# Mutations in a minibinder against bacterial tRNA(adenine(34)) deaminase

The target, bacterial tRNA(adenine(34)) deaminase, had this sequence: MDEYDARLMERALGAARSAMQNGENPIGCILAVDGQVVAIGETRVARGGPACHGENSMIECLGHRIWSLASNAVLYSTLEPCLMCIGACVNAGITQIYYGMGAVDGGVYALNAINAGLTNKLIAHGPTAHFQVVKLFQEYLTISRNEGGIQYARSLLAFHGTKED

The starting design, a 66-residue minibinder with three helices, had this one: MQEEREKAIDRLMELRKEIYENIGAAGQYNMEKGLFFMVLLKMSDEELKKLEEKNKKKLEIVKKAN

In silico complex, binder last:
């Protein structure tokens, strides 16, 4: 697994802030090769529907280029990827994930079972930016009018024993 | 032993469903439930037990928040 680079997580946090500015929960990701950002994703669930997670959209946007990148790529996501996005990573051939904060609906719990069927195992490490992600969700709750997003953010903060303010 | 395992899987499916409902993500559960079931089938008995304990705690927390 490539060594953790906090600068790359800061880029993912920037994408999360961009998602929030567009009315989404503050969830973002980047894909890096040799320490260089090659793709950026932000959640678009409120605008685009339930499949429009940043990880999934980023992989889709890369198209067939993902196949030449994935074996050397590291995904940095602000929030623990769900099972859908882990499946997309496996299908794309991505093998390395860092995530900033654990999620109520996170999929990392499943990796031992998923990896048992894989030649190239998917390795995920986190949390690496817990307090930074908490602050983003706290900020989101002060500005959001999206009921579903608010419900999710409240549950996430409560799950971590964290106040909304 | 096989029956105990199947009951544990059934309980985990219900726990996951309830957690998703309580976080406002019922649609996401419907999308993921088939994959979640397949993942549970590949888990060891010890992994299933640990996951059930973790998910029980998670459910109580999210219920309180909502």

Let's take a look at the site. On the target, loops supplied Pro50, Ala51, His53 and Cys82, along with the stretch from Ala103 to Gly106. Helices supplied Leu83 and Met84, a group of residues between Tyr109 and Gly117, and another between Gly148 and Phe159. Every structure and binding outcome here came from prediction, and none was measured.

Each variant carried one mutation and was compared with the working design, meaning the best design up to that point. We began from a design that could not be placed on the target with any confidence.

## p.Val39Lys

The mutation p.Val39Lys, in the binder's second helix, was predicted to weaken binding to the target. It exchanged a small hydrophobic side chain for a long, positively charged one. Neither version had a reliable position on the target, so there were no contacts to explain the result. Val39 stayed.

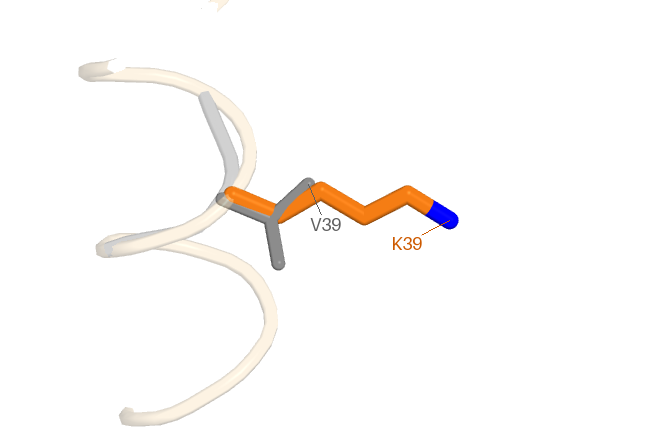
Close-up of p.Val39Lys with the old binder laid onto the new pose, the old side chain gray and the new one orange; target residues, blue in these views, were too distant to draw. Each close-up shows one of several predicted models, with close polar atoms joined by dashes; the text counts only contacts that most of the models share.

## p.Val62Trp

Given p.Val62Trp in its third helix, the binder was expected to bind the target about as well as before. Tryptophan offered much more surface than valine, but the placement of the binder remained uncertain with either residue. The starting sequence was still our working design.

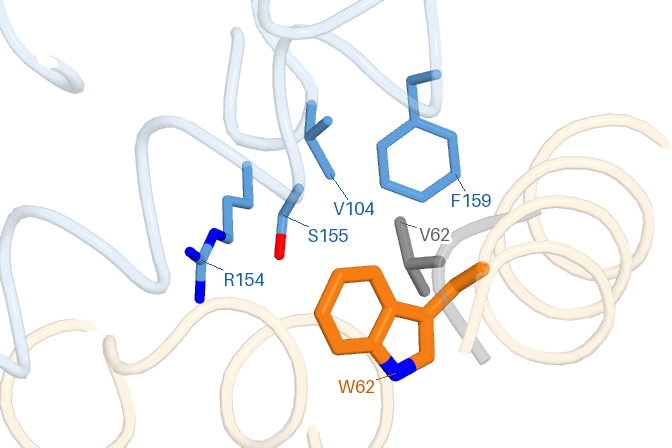
Close-up of p.Val62Trp with target residues Val104, Arg154, Ser155 and Phe159.

## p.Val39Phe

Back in the second helix, p.Val39Phe was predicted to disfavor complex formation. Again there was no trustworthy pose to inspect. Phenylalanine is hydrophobic and lysine is charged, but both are larger than valine, so one possible reading was that this position preferred a compact side chain. The mutation was dropped.

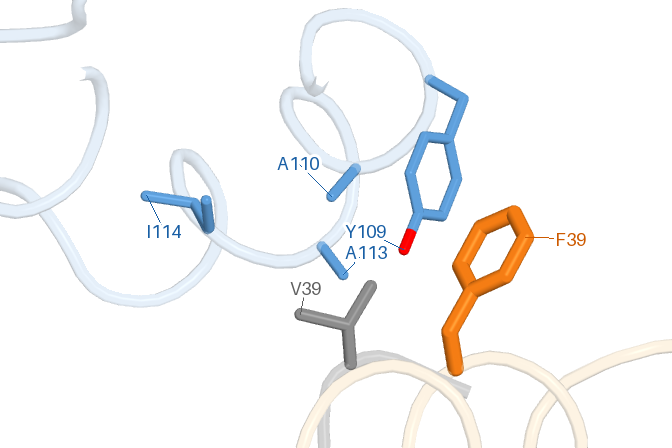
Close-up of p.Val39Phe with target residues Tyr109, Ala110, Ala113 and Ile114.

## p.Met31Leu

When p.Met31Leu was evaluated for its effect on binding, the prediction was strongly favorable. With methionine at this position in the second helix, the binder had no dependable pose. With leucine it had one, and Leu31 rested against the target's Pro50 and Ala51.

Why might so modest a swap have mattered? Both side chains are hydrophobic, but leucine is branched and has fewer rotatable bonds. It may have fitted those small nonpolar loop residues more snugly while giving up less freedom of movement. This variant became the working design.

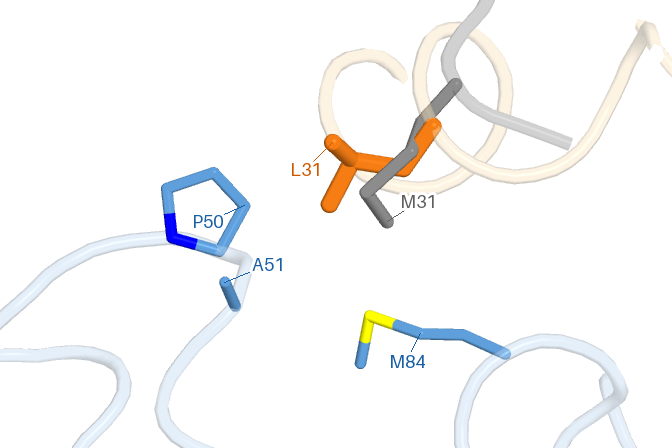
Close-up of p.Met31Leu with target residues Pro50, Ala51 and Met84.

## p.Tyr29Trp

After p.Tyr29Trp, also in the second helix, predicted affinity for the target improved. Neither the tyrosine nor the tryptophan made lasting contact with the target. Further along the helix, the binder's Val39 traded its contact with target Ile114 for one with Leu83, and the binder's Glu32 came away from target Met84.

The larger ring may have adjusted how the helix sat, though these shifts did not clearly explain the gain. Trp29 was carried forward with Leu31.

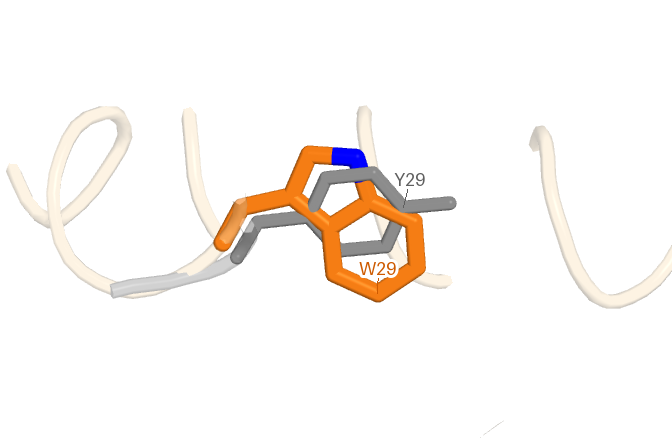
Close-up of p.Tyr29Trp, with no target residue near enough to be drawn.

## p.Tyr20Met

The p.Tyr20Met variant was predicted to leave the binder less able to bind the target. In the first helix, Tyr20 had lain against target Asp105, and methionine did the same. The contact that disappeared was a turn away, between the binder's Arg16 and target Tyr109. Perhaps the rigid ring supported this part of the interface better than a flexible chain could. The working design kept Tyr20.

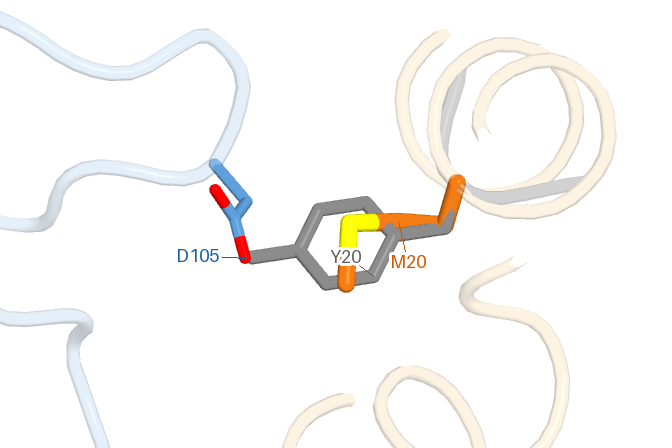
Close-up of p.Tyr20Met with target residue Asp105.

## p.Met1Ser

At the binder's amino terminus, p.Met1Ser strengthened predicted binding. Neither residue touched the target consistently, although the binder's Glu32 regained its packing against target Met84. A small polar residue often suits the exposed start of a helix, and serine can cap one, but the contacts did not establish a cause. Ser1 joined Trp29 and Leu31 in the working design.

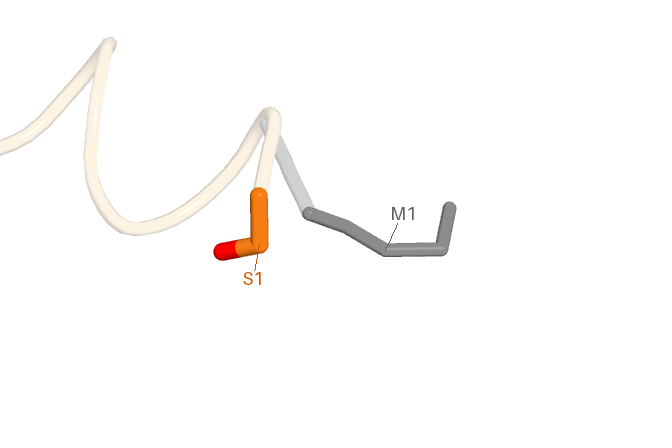
Close-up of p.Met1Ser, with no target residue within drawing distance.

## p.Asn22Thr

With p.Asn22Thr in the first helix, the binder was expected to bind much as it had before. Asn22 had made a hydrogen bond to target Gln151 through its backbone, and Thr22 preserved it. That probably explained the tolerance, since the bond did not use the side chain. The binder's Lys42 also gained a hydrogen bond to the backbone of target Ala113, without evident benefit. Asn22 was retained.

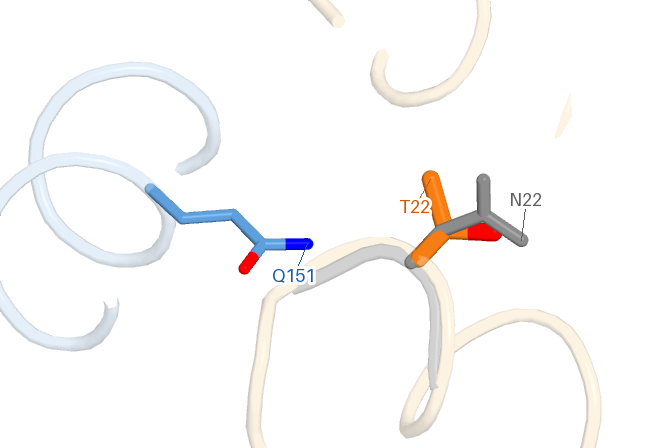
Close-up of p.Asn22Thr with target residue Gln151.

## p.Ile23Thr

One residue along, p.Ile23Thr was computed to disfavor complex formation strongly. Ile23 had nestled among the target's Val104, Asp105, Tyr152 and Ser155, with a hydrogen bond between its backbone and that of Tyr152. Threonine kept that bond but packed only against Ser155. A new hydrogen bond from the backbone of binder Gly24 to target Gln151 did not compensate.

Threonine branches as isoleucine does, but it is shorter and polar, so it probably left the space between the target's loop and helix underfilled. Ile23 stayed.

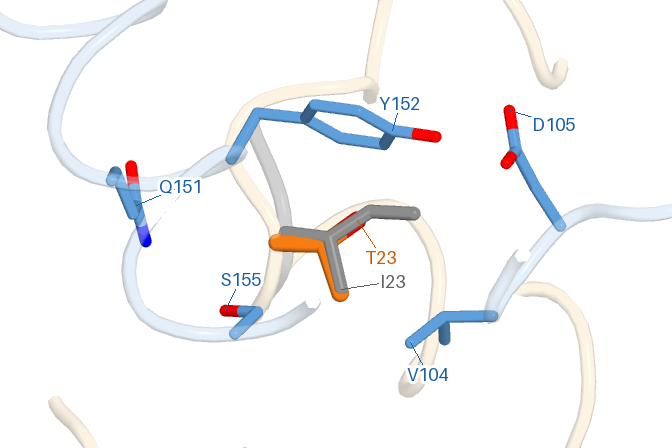
Close-up of p.Ile23Thr with target residues Val104, Asp105, Gln151, Tyr152 and Ser155.

## p.Arg16Thr

For p.Arg16Thr, in the first helix, the predicted effect on binding was neutral. Arg16 had formed a hydrogen bond to the backbone of target Gly106 and leaned against Tyr109. Threonine made no persistent contact, and the binder's Val39 also lost touch with target Leu83.

So a residue could look well engaged and still be replaceable. The cost of ordering a long side chain and stripping away its water may have offset what those contacts offered. The working design did not change.

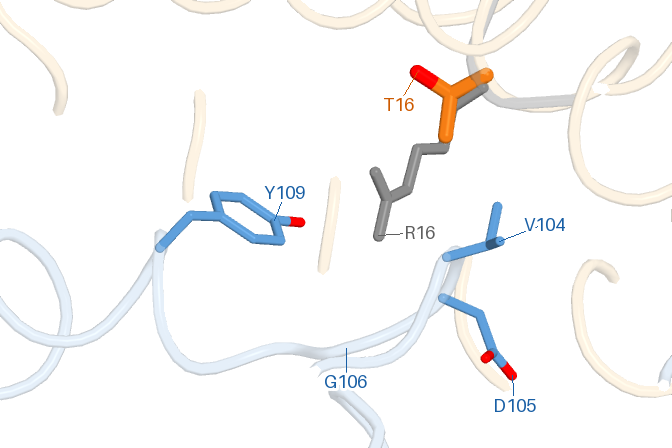
Close-up of p.Arg16Thr with target residues Val104, Asp105, Gly106 and Tyr109.

## p.Arg16His

After p.Arg16His, modelled affinity was essentially unchanged. Histidine lacked arginine's bond to target Gly106 and only grazed Tyr109. Elsewhere, binder Lys58 gained packing against target Val104, while binder Val39 again left target Leu83.

Both replacements thus suggested that Arg16 contributed little on balance. They also made its lost Tyr109 contact an unlikely explanation, by itself, for the p.Tyr20Met result. With no advantage to histidine, Arg16 remained.

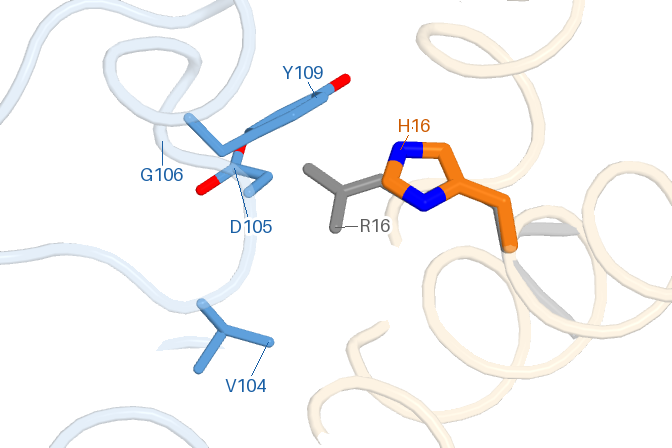
Close-up of p.Arg16His with target residues Val104, Asp105, Gly106 and Tyr109.

## p.Gln2Glu

The p.Gln2Glu variant was predicted to leave the binder about as able to bind as before. At the start of the first helix, neither residue held a contact with the target, so the added negative charge presumably faced solvent. The hydrogen bond from binder Lys42 to the backbone of target Ala113 appeared here too, again with no clear gain. The mutation was not kept.

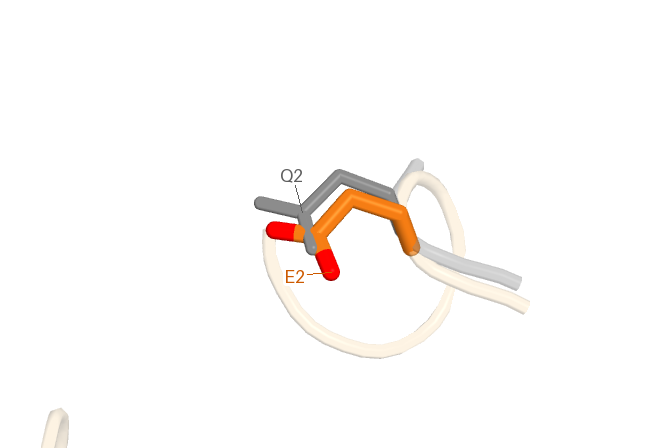
Close-up of p.Gln2Glu, with no target residue close enough to appear.

## p.Lys42Leu

In the second helix, p.Lys42Leu left predicted binding about the same. Lysine had packed against target Ala113, whereas leucine merely brushed it. The binder's Glu47 gained a hydrogen bond to target Asn112, and its Glu32 lost contact with target Leu83. These changes may have cancelled, or each may have mattered little. A more hydrophobic residue brought no advantage here, and Lys42 stayed.

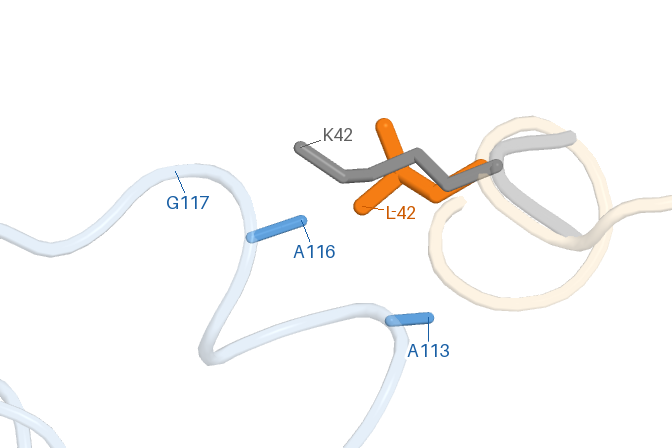
Close-up of p.Lys42Leu with target residues Ala113, Ala116 and Gly117.

## p.Phe36Met

Given p.Phe36Met, the binder was expected to bind the target worse. From the second helix, Phe36 had pressed against the target's Leu83 and Tyr109. Methionine only skimmed them, and the binder's Val39 lost its own contact with Leu83. The broad, flat ring seemed to span this hydrophobic patch in a way that a slender chain could not. The working design kept Phe36.

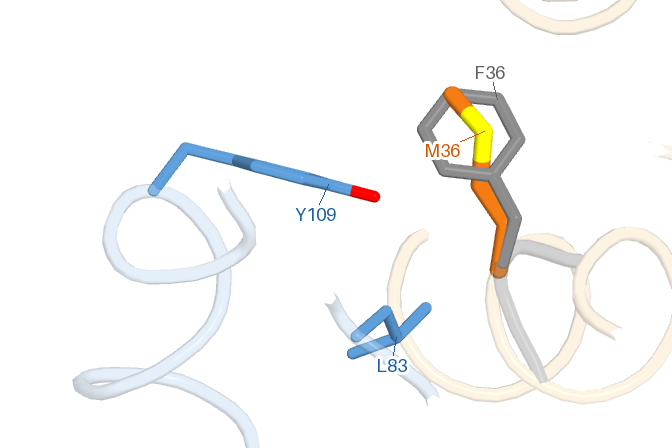
Close-up of p.Phe36Met with target residues Leu83 and Tyr109.

## p.Ile23Lys

In the first helix, p.Ile23Lys was predicted to disfavor complex formation by a wide margin. Like isoleucine, lysine packed against the target's Val104, Asp105 and Tyr152, and it even added a salt bridge to Asp105. However, it lost the Ser155 contact and the backbone hydrogen bond with Tyr152. Binder Arg16 also stopped packing against target Tyr109, as did binder Val62 against target Val104.

The salt bridge apparently could not pay for putting a long, charged side chain in this space. Taken with the threonine result, that suggested a need for both isoleucine's shape and its nonpolar character. Ile23 was retained.

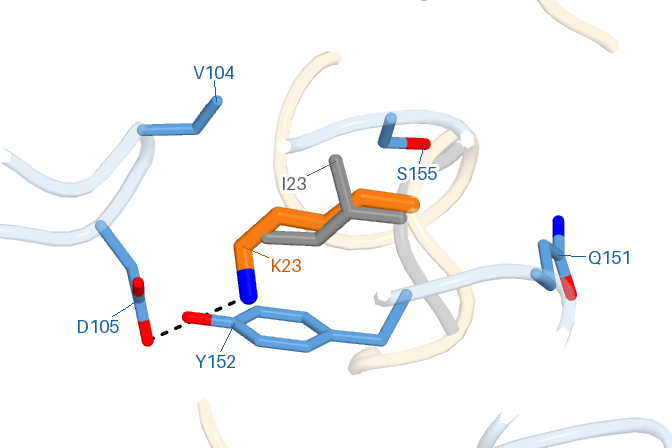
Close-up of p.Ile23Lys with target residues Val104, Asp105, Gln151, Tyr152 and Ser155.

## p.Glu21Ile

When p.Glu21Ile was evaluated, the computed effect on binding was neutral. Glutamate and isoleucine alike made only glancing contact with target Gln151. This first-helix position probably lay too far toward the rim for a hydrophobic side chain to find anything to cover. Glu21 stayed.

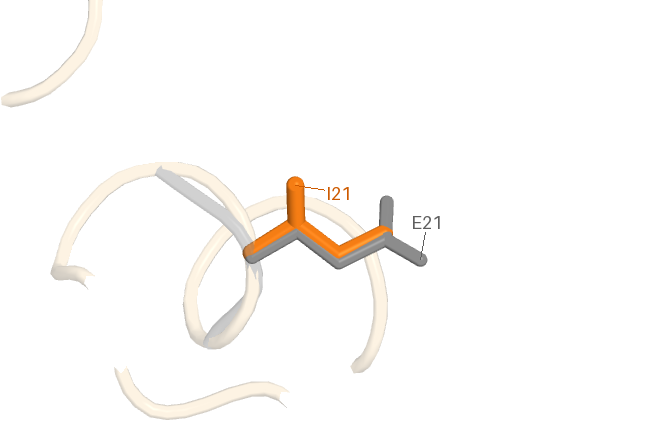
Close-up of p.Glu21Ile, with no target residue near enough to be shown.

## The design with p.Met1Ser, p.Tyr29Trp and p.Met31Leu

The best design overall carried these three mutations, and this was its sequence: SQEEREKAIDRLMELRKEIYENIGAAGQWNLEKGLFFMVLLKMSDEELKKLEEKNKKKLEIVKKAN

It was predicted to bind far better than the start, and its interface was modelled with confidence.

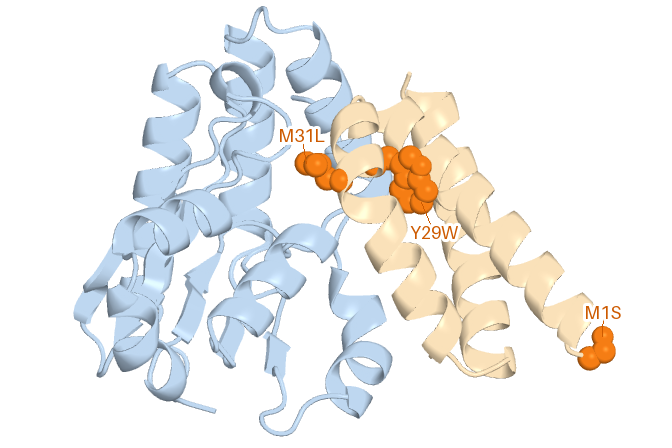
The whole final complex, with the target pale blue, the binder pale orange, and the side chains from p.Met1Ser, p.Tyr29Trp and p.Met31Leu as orange spheres.

So what did this target want from a binder? Along the second helix, the predictions favored a well-fitted hydrophobic face. That meant leucine at position 31 against the target's Pro50, Ala51 and Met84, and an aromatic ring at 36 against its Leu83 and Tyr109. Compact Val39 met target Leu83, Ala110 and Ile114. The binder's Glu32 and Leu35 added packing around target Leu83, and its Gln28 formed a hydrogen bond to target His53, though these three were never varied.

In the first helix, the predictions strongly favored isoleucine at 23, between the target's Val104 loop and Tyr152 helix, and they preferred tyrosine at 20 beside target Asp105. The third helix reached the target's Val104, Tyr109, Ser155, Ala158 and Phe159, but its preferences went largely untested. Away from the interface, Ser1 and Trp29 each helped for reasons that remained unclear, while binder positions 2, 16, 21, 22 and 42 tolerated the replacements tried.

Above all, the predictions argued against a smaller polar residue or a charged one at binder position 23, even with a salt bridge on offer. They also disfavored flexible methionine at 20, 31 and 36. Larger side chains at 39 looked worth avoiding too, although that evidence came from variants with no reliable pose.